The target is a DUF465 domain-containing protein from Sphingomonadales.

Target sequence: MKARIYKLNEYLQRVEERLSLEQQRKRPDGFALLHLRMLRLRIRNALTRAMARLSTPAVAAPQMQAG

Starting binder sequence: MSEEEELFKEAVKFIKSVLKKLEKGKIDLSPEQLELLIIIVQFVVDQLSEGEIKQLEKLARKVEKKSEGKKKKELIKAIKEIIKIFKKRLKKLQ

The predicted pose of the binder on its target:
């Protein structure tokens, strides 16, 4: 569980770095920008869910993973 | 409106714009851009209404017809994958 949070933060950092680099280009690629923004959102959501499990391990019933 | 909803609406508008331009033959996409288009469709498909999926699938099929007439092999492959994604989601919504 802690390893997953560490990995997700590492992925988030890499995505944000790529997003910054693409935004600095003279002609940013709209496909790349949109993909990176969506990937960032997905990683942030996964990180939020992973951190919530750390807060309530004994009380929460297992939930189906998001599809 | 949340940031997520705005990004989703922007992505749907982007997909429609790209598919319309592909149908009219007004753009050529690189293999990398075609893969990204598929990925962007995958990101939004689960949040689309049944009506929106049917509308986008119909547009994608028009692109497929035009692409086959112009022998754009990489585009044909990508658009068939996109159609498959829409059909798969429609079956789940039944």
């Amino acid at each position: 569980m802690k390893a997953r949070i560490y990995k997700l933060n590492e992925y988030l950092q890499r995505v944000e770095e790529r997003l910054s680099l693409e935004q600095q280009r003279k002609r940013p690629d709209g496909f790349a920008l949109l993909h990176l923004r969506m990937l960032r959102l997905r990683i942030r959501n996964a990180l939020t869910r992973a951190m919530a499990r750390l807060s309530t391990p004994a009380v929460a019933a297992p939930q189906m993973q998001a599809g | 409106m949340s940031e997520e909803e705005e990004l989703f609406k922007e992505a749907v508008k982007f997909i429609k714009s790209v598919l319309k331009k592909l149908e009219k033959g007004k753009i050529d996409l690189s293999p990398e851009q075609l893969e990204l288009l598929i990925i962007i469709v995958q990101f939004v498909v689960d949040q689309l209404s049944e009506g929106e999926i049917k509308q986008l699938e119909k547009l994608a099929r028009k692109v497929e017809k035009k692409s086959e007439g112009k022998k754009k092999k990489e585009l044909i492959k990508a658009i068939k994958e996109i159609i498959k994604i829409f059909k798969k989601r429609l079956k789940k919504l039944q």

Every structure and outcome here comes from prediction, and none has been measured.

The first mutant is I40S, in helix 2 of the binder, and it is predicted to be strongly deleterious. I40 lies against target L34 and M38, and with serine there the binder can no longer be placed reliably on the target. A small hydroxyl side chain is probably poor cover for these two nonpolar residues. The starting sequence remains the working design.

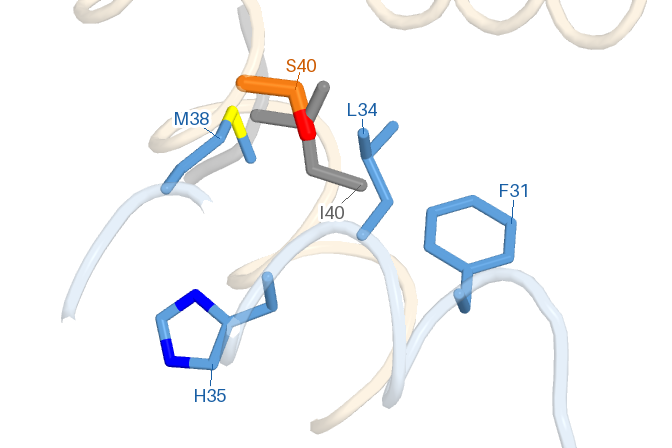
I40S beside target F31, L34, H35 and M38, with the old side chain in gray, the new one in orange and target residues in blue. In every panel, a dashed line is a polar contact in that particular model; the text counts only contacts that most of the models share.

For F14V+L29M+L37I, the predicted effect is large and negative. The three original residues converge on target F31 from helix 1, the loop and helix 2, respectively, and binder F14 also meets target G30 and L34. Although every replacement is hydrophobic, no dependable binding arrangement emerges. Shape around the target ring seems to matter, but no single replacement can be blamed.

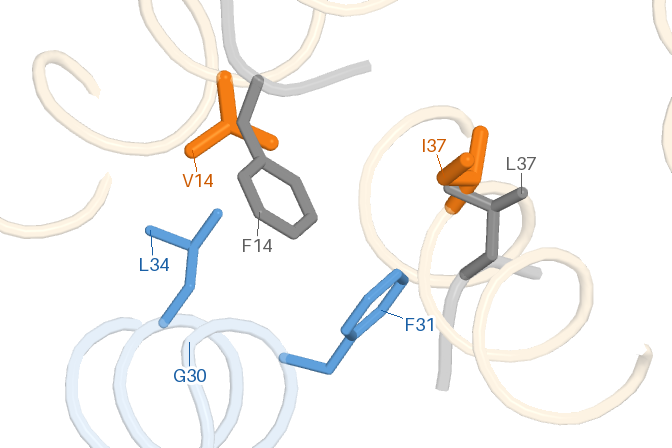
F14V and L37I overlaid on the earlier design's pose, with target G30, F31 and L34.

I40V is predicted to be strongly deleterious. Valine keeps the branched, nonpolar character of isoleucine with one carbon fewer, yet the binder's placement becomes uncertain. Taken with serine, this suggests that position 40 needs enough reach to fill the space by target L34 and M38.

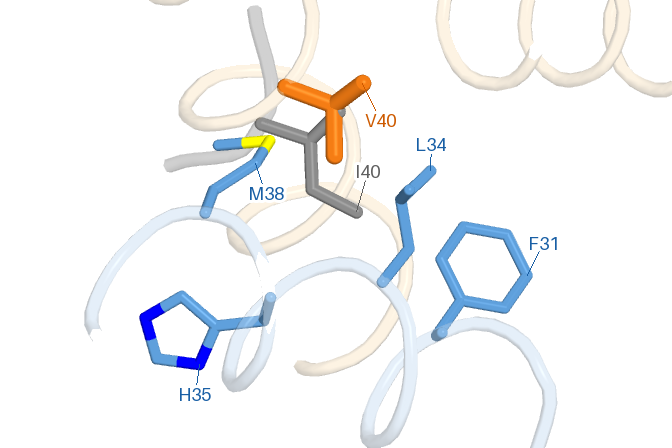
I40V with target F31, L34, H35 and M38.

E3Y, near the start of helix 1, is predicted to be neutral. The glutamate only grazes target R44, and the tyrosine only grazes target R40. Elsewhere, binder F43 picks up target H35. Such a peripheral position may tolerate a change in chemistry because little depends on it. The working design keeps E3.

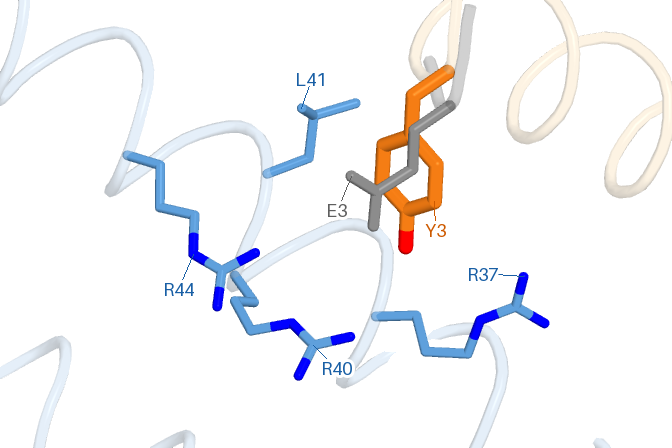
E3Y with target R37, R40, L41 and R44.

The mutant A11W+I39T+V44F has a strongly negative predicted effect. Beforehand, binder A11 in helix 1 brushes target L34, while in helix 2 binder I39 brushes target H35 and V44 has no consistent partner. Afterward, no reliable complex is modelled. Two large aromatic groups could crowd the interface or the binder's own core, and threonine removes nonpolar surface, but these effects cannot be separated.

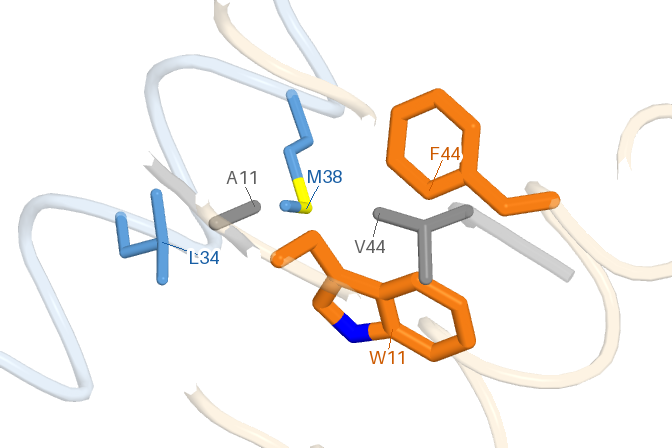
A11W and V44F with target L34 and M38.

L36F, in helix 2, is predicted to be deleterious. Leucine rests against target F31 and H35, and phenylalanine keeps both while adding target A32. The contacts alone do not explain the decline, though the rigid ring may fit less comfortably. Touching more residues need not make a design better.

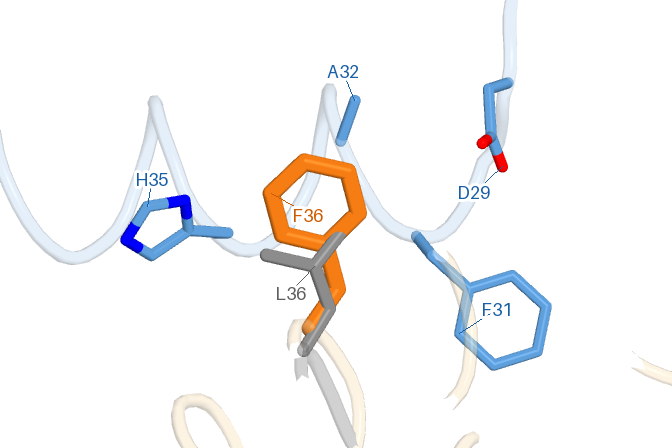
L36F with target D29, F31, A32 and H35.

With L7F+L36M+F43N, the predicted effect is strongly negative. In the working design, L7 of helix 1 meets target R37, M38 and L41. On helix 2, L36 meets target F31 and H35, and F43 meets target M38. The mutant has no well-defined position on the target. Altering two neighbors of that methionine is a plausible cause, although the individual contributions are unknown.

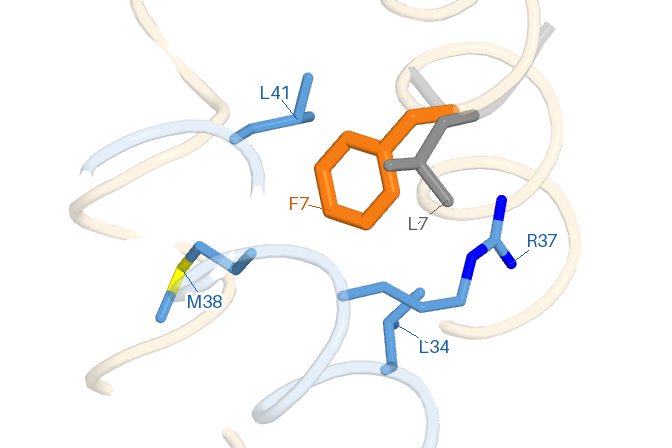
L7F with target L34, R37, M38 and L41.

I38V, in binder helix 2, is predicted to be beneficial. Neither isoleucine nor valine makes a lasting contact with the target, but binder F43 now lies against target H35. That contact also appears with the neutral E3Y, so it hardly explains the gain alone. The smaller side chain may act indirectly, through the way the binder's helices settle together. This mutant becomes the working design.

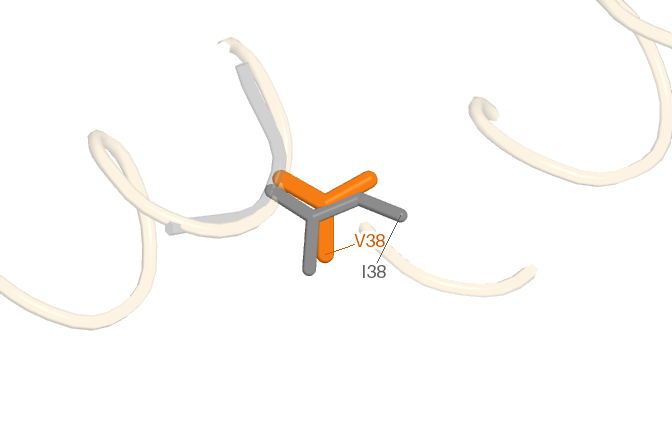
I38V in the binder, with no target residue near enough to be drawn.

On this background, L36I has a negative predicted effect. Both isomers touch target F31 and H35, but neighboring contacts shift: binder I39 gains target H35, binder I40 gains target M38, and binder F43 loses target L39. Isoleucine branches closer to the backbone, which may alter how helix 2 sits on the target. The working design retains leucine.

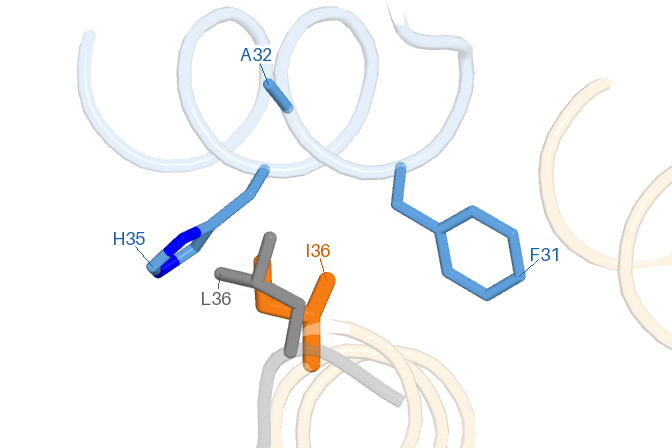
L36I with target F31, A32 and H35.

F14Y is predicted to be strongly deleterious. The binder's phenylalanine nestles against target G30, F31 and L34, and adding one hydroxyl leaves the complex without a trustworthy geometry. The site may lack either room or a hydrogen-bond partner for that group. A close nonpolar fit would also agree with the earlier mutant containing F14V.

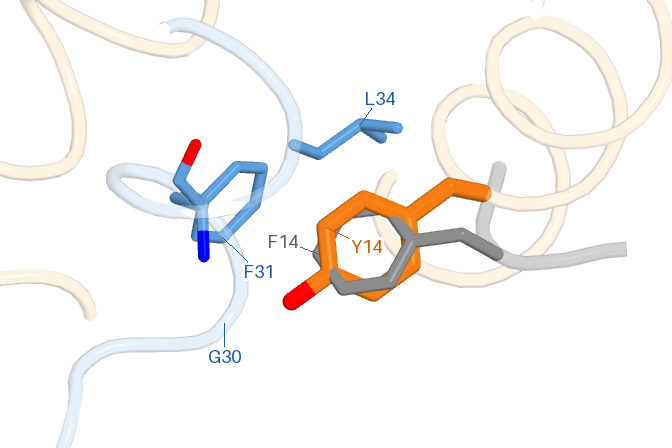
F14Y with target G30, F31 and L34.

The predicted effect of E3D+E4N+Q33N is large and negative. Each side chain becomes shorter. Binder position 3 loses its faint contact with target R44, while position 4 still meets target L41. In helix 2, position 33 stays against target F31 but loses the hydrogen bond that Q33 makes to target D29 in the working design. Asparagine may be too short to make this bond, though the other two replacements could also contribute.

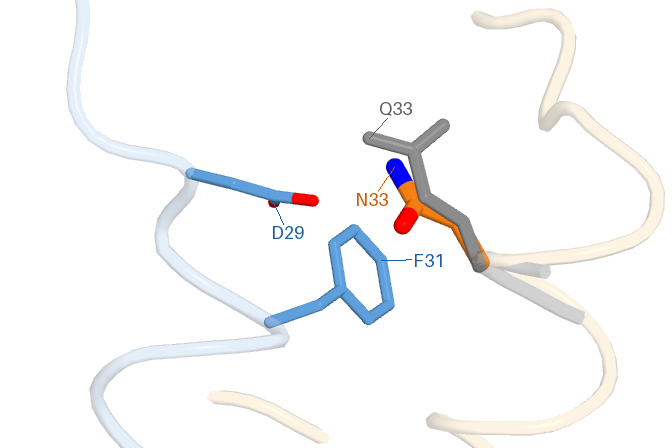
Q33N with target D29 and F31.

Q33F alone is predicted to be strongly deleterious. Phenylalanine could in principle sit against target F31, but it cannot donate glutamine's hydrogen bond to target D29, and the binder's placement becomes unreliable. Both mutants at position 33 are consistent with a need for a polar group on a sufficiently long side chain.

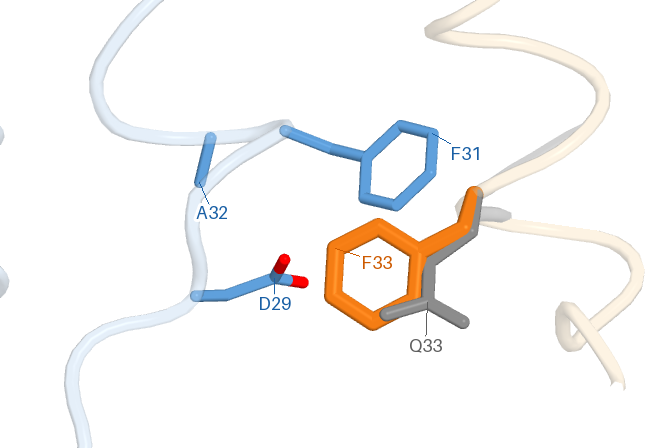
Q33F overlaid on the earlier design's pose, with target D29, F31 and A32.

For L36H+V44S+E57L, the predicted effect is positive. Binder H36 preserves leucine's contacts with target F31 and H35, adds target A32, and forms a hydrogen bond to target H35. Binder position 44 only skims target M38 before and after, and position 57, in helix 3, has no consistent target contact in either form.

The surrounding interface also adjusts. Binder Q33, I39 and I40 gain packing against target D29, H35 and M38, respectively, while binder A11, F14 and F43 lose it against target L34, G30 and H35. The new hydrogen bond is an attractive explanation, but the improvement belongs to the three replacements together. All three join I38V in the working design.

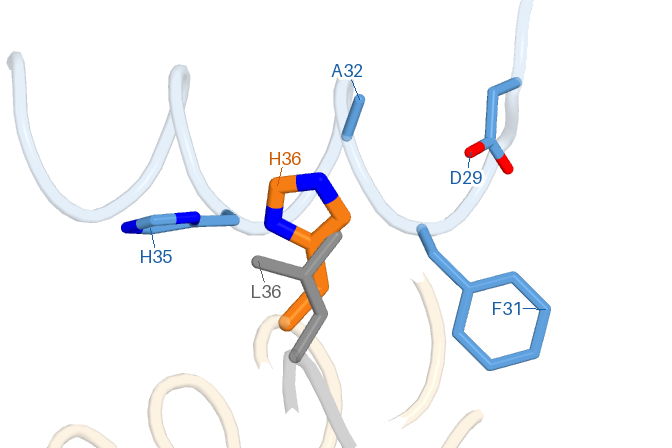
L36H with target D29, F31, A32 and H35.

H36Q is predicted to be deleterious. Glutamine touches the same target residues, F31, A32 and H35, but the hydrogen bond to H35 disappears, and binder F14 regaining target G30 does not compensate. Histidine is therefore favored over glutamine on this background, and it stays. Phenylalanine earlier reaches the same three residues without the bond, which supports the inference that the polar interaction matters.

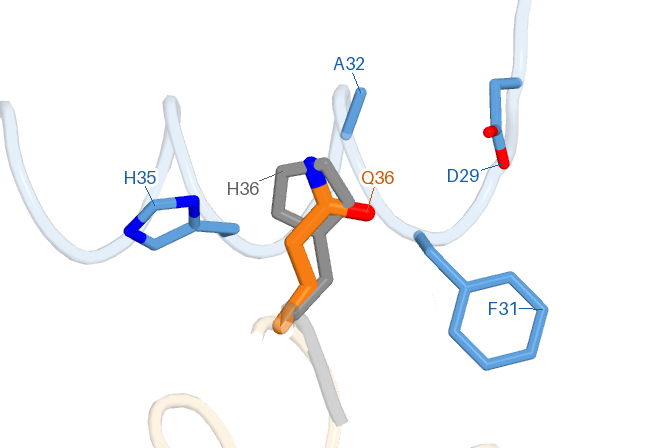
H36Q with target D29, F31, A32 and H35.

F43Q has a strongly negative predicted effect. In the working design, this helix 2 ring spans target M38, L39 and R42, whereas glutamine retains only the arginine. The likely cost is the loss of a broad nonpolar surface against the methionine and leucine.

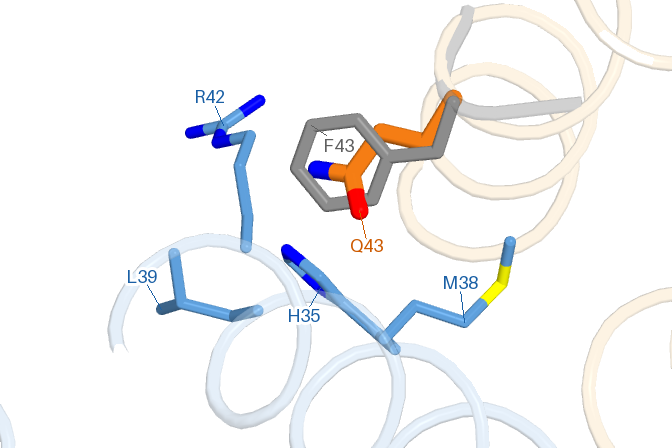
F43Q with target H35, M38, L39 and R42.

L29P, in the loop between the binder's first two helices, is predicted to be neutral. Proline maintains leucine's contact with target F31, and binder F14 picks up target G30. Loops often accommodate proline's constrained backbone, and its ring still offers nonpolar surface, which may explain the tolerance. The working design keeps L29.

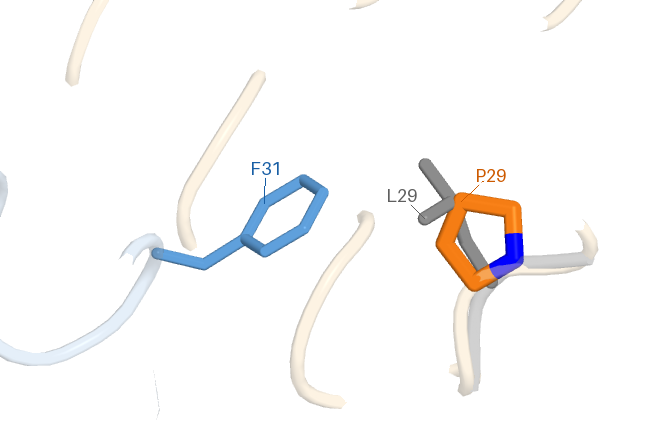
L29P with target F31.

The best design overall is L36H+I38V+V44S+E57L. It is predicted to be far better than the starting binder, and its interface is modelled with confidence.

Final binder sequence: MSEEEELFKEAVKFIKSVLKKLEKGKIDLSPEQLEHLVIIVQFSVDQLSEGEIKQLLKLARKVEKKSEGKKKKELIKAIKEIIKIFKKRLKKLQ

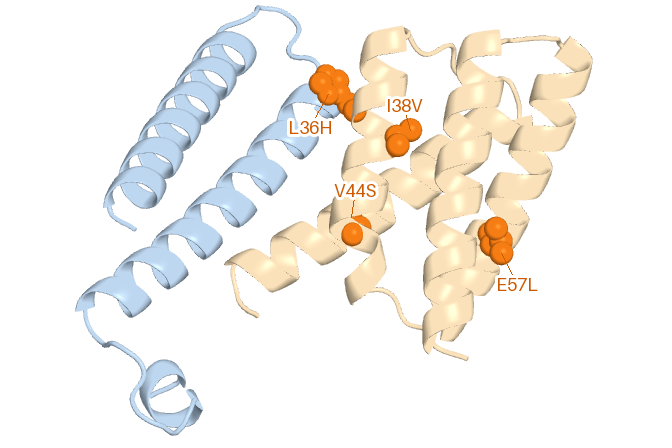
The whole final complex, with the target in pale blue, the binder in pale orange and side chains that differ from the start as orange spheres.

The predictions favor a binder whose first two helices closely cover the target's helical strip of F31, L34, H35, M38 and L41. Binder F14, V18, L29 and L37 surround target F31, binder I40 covers target L34, H35 and M38, and binder F43 extends to target L39 and R42. The preferred side chains are phenylalanine at 14 and 43 and isoleucine at 40. On helix 1, binder L7, F8 and A11 add nonpolar contact with target M38, binder E4 meets target L41, and binder E10 forms a salt bridge with target R37, although none of these five is tested alone.

Two polar binder residues are favored alongside this packing: glutamine at 33, bonding to target D29, and histidine at 36, bonding to target H35. The replacements V38, S44 and L57 are worth retaining despite little direct contact, with the last two supported only in combination with H36. Tyrosine at 3 and proline at 29 are tolerated. The predictions argue against shortening position 40, adding a hydroxyl at 14, putting an amide at 43, or giving up either hydrogen bond, and they caution against introducing bulky aromatics at 11 and 44 together.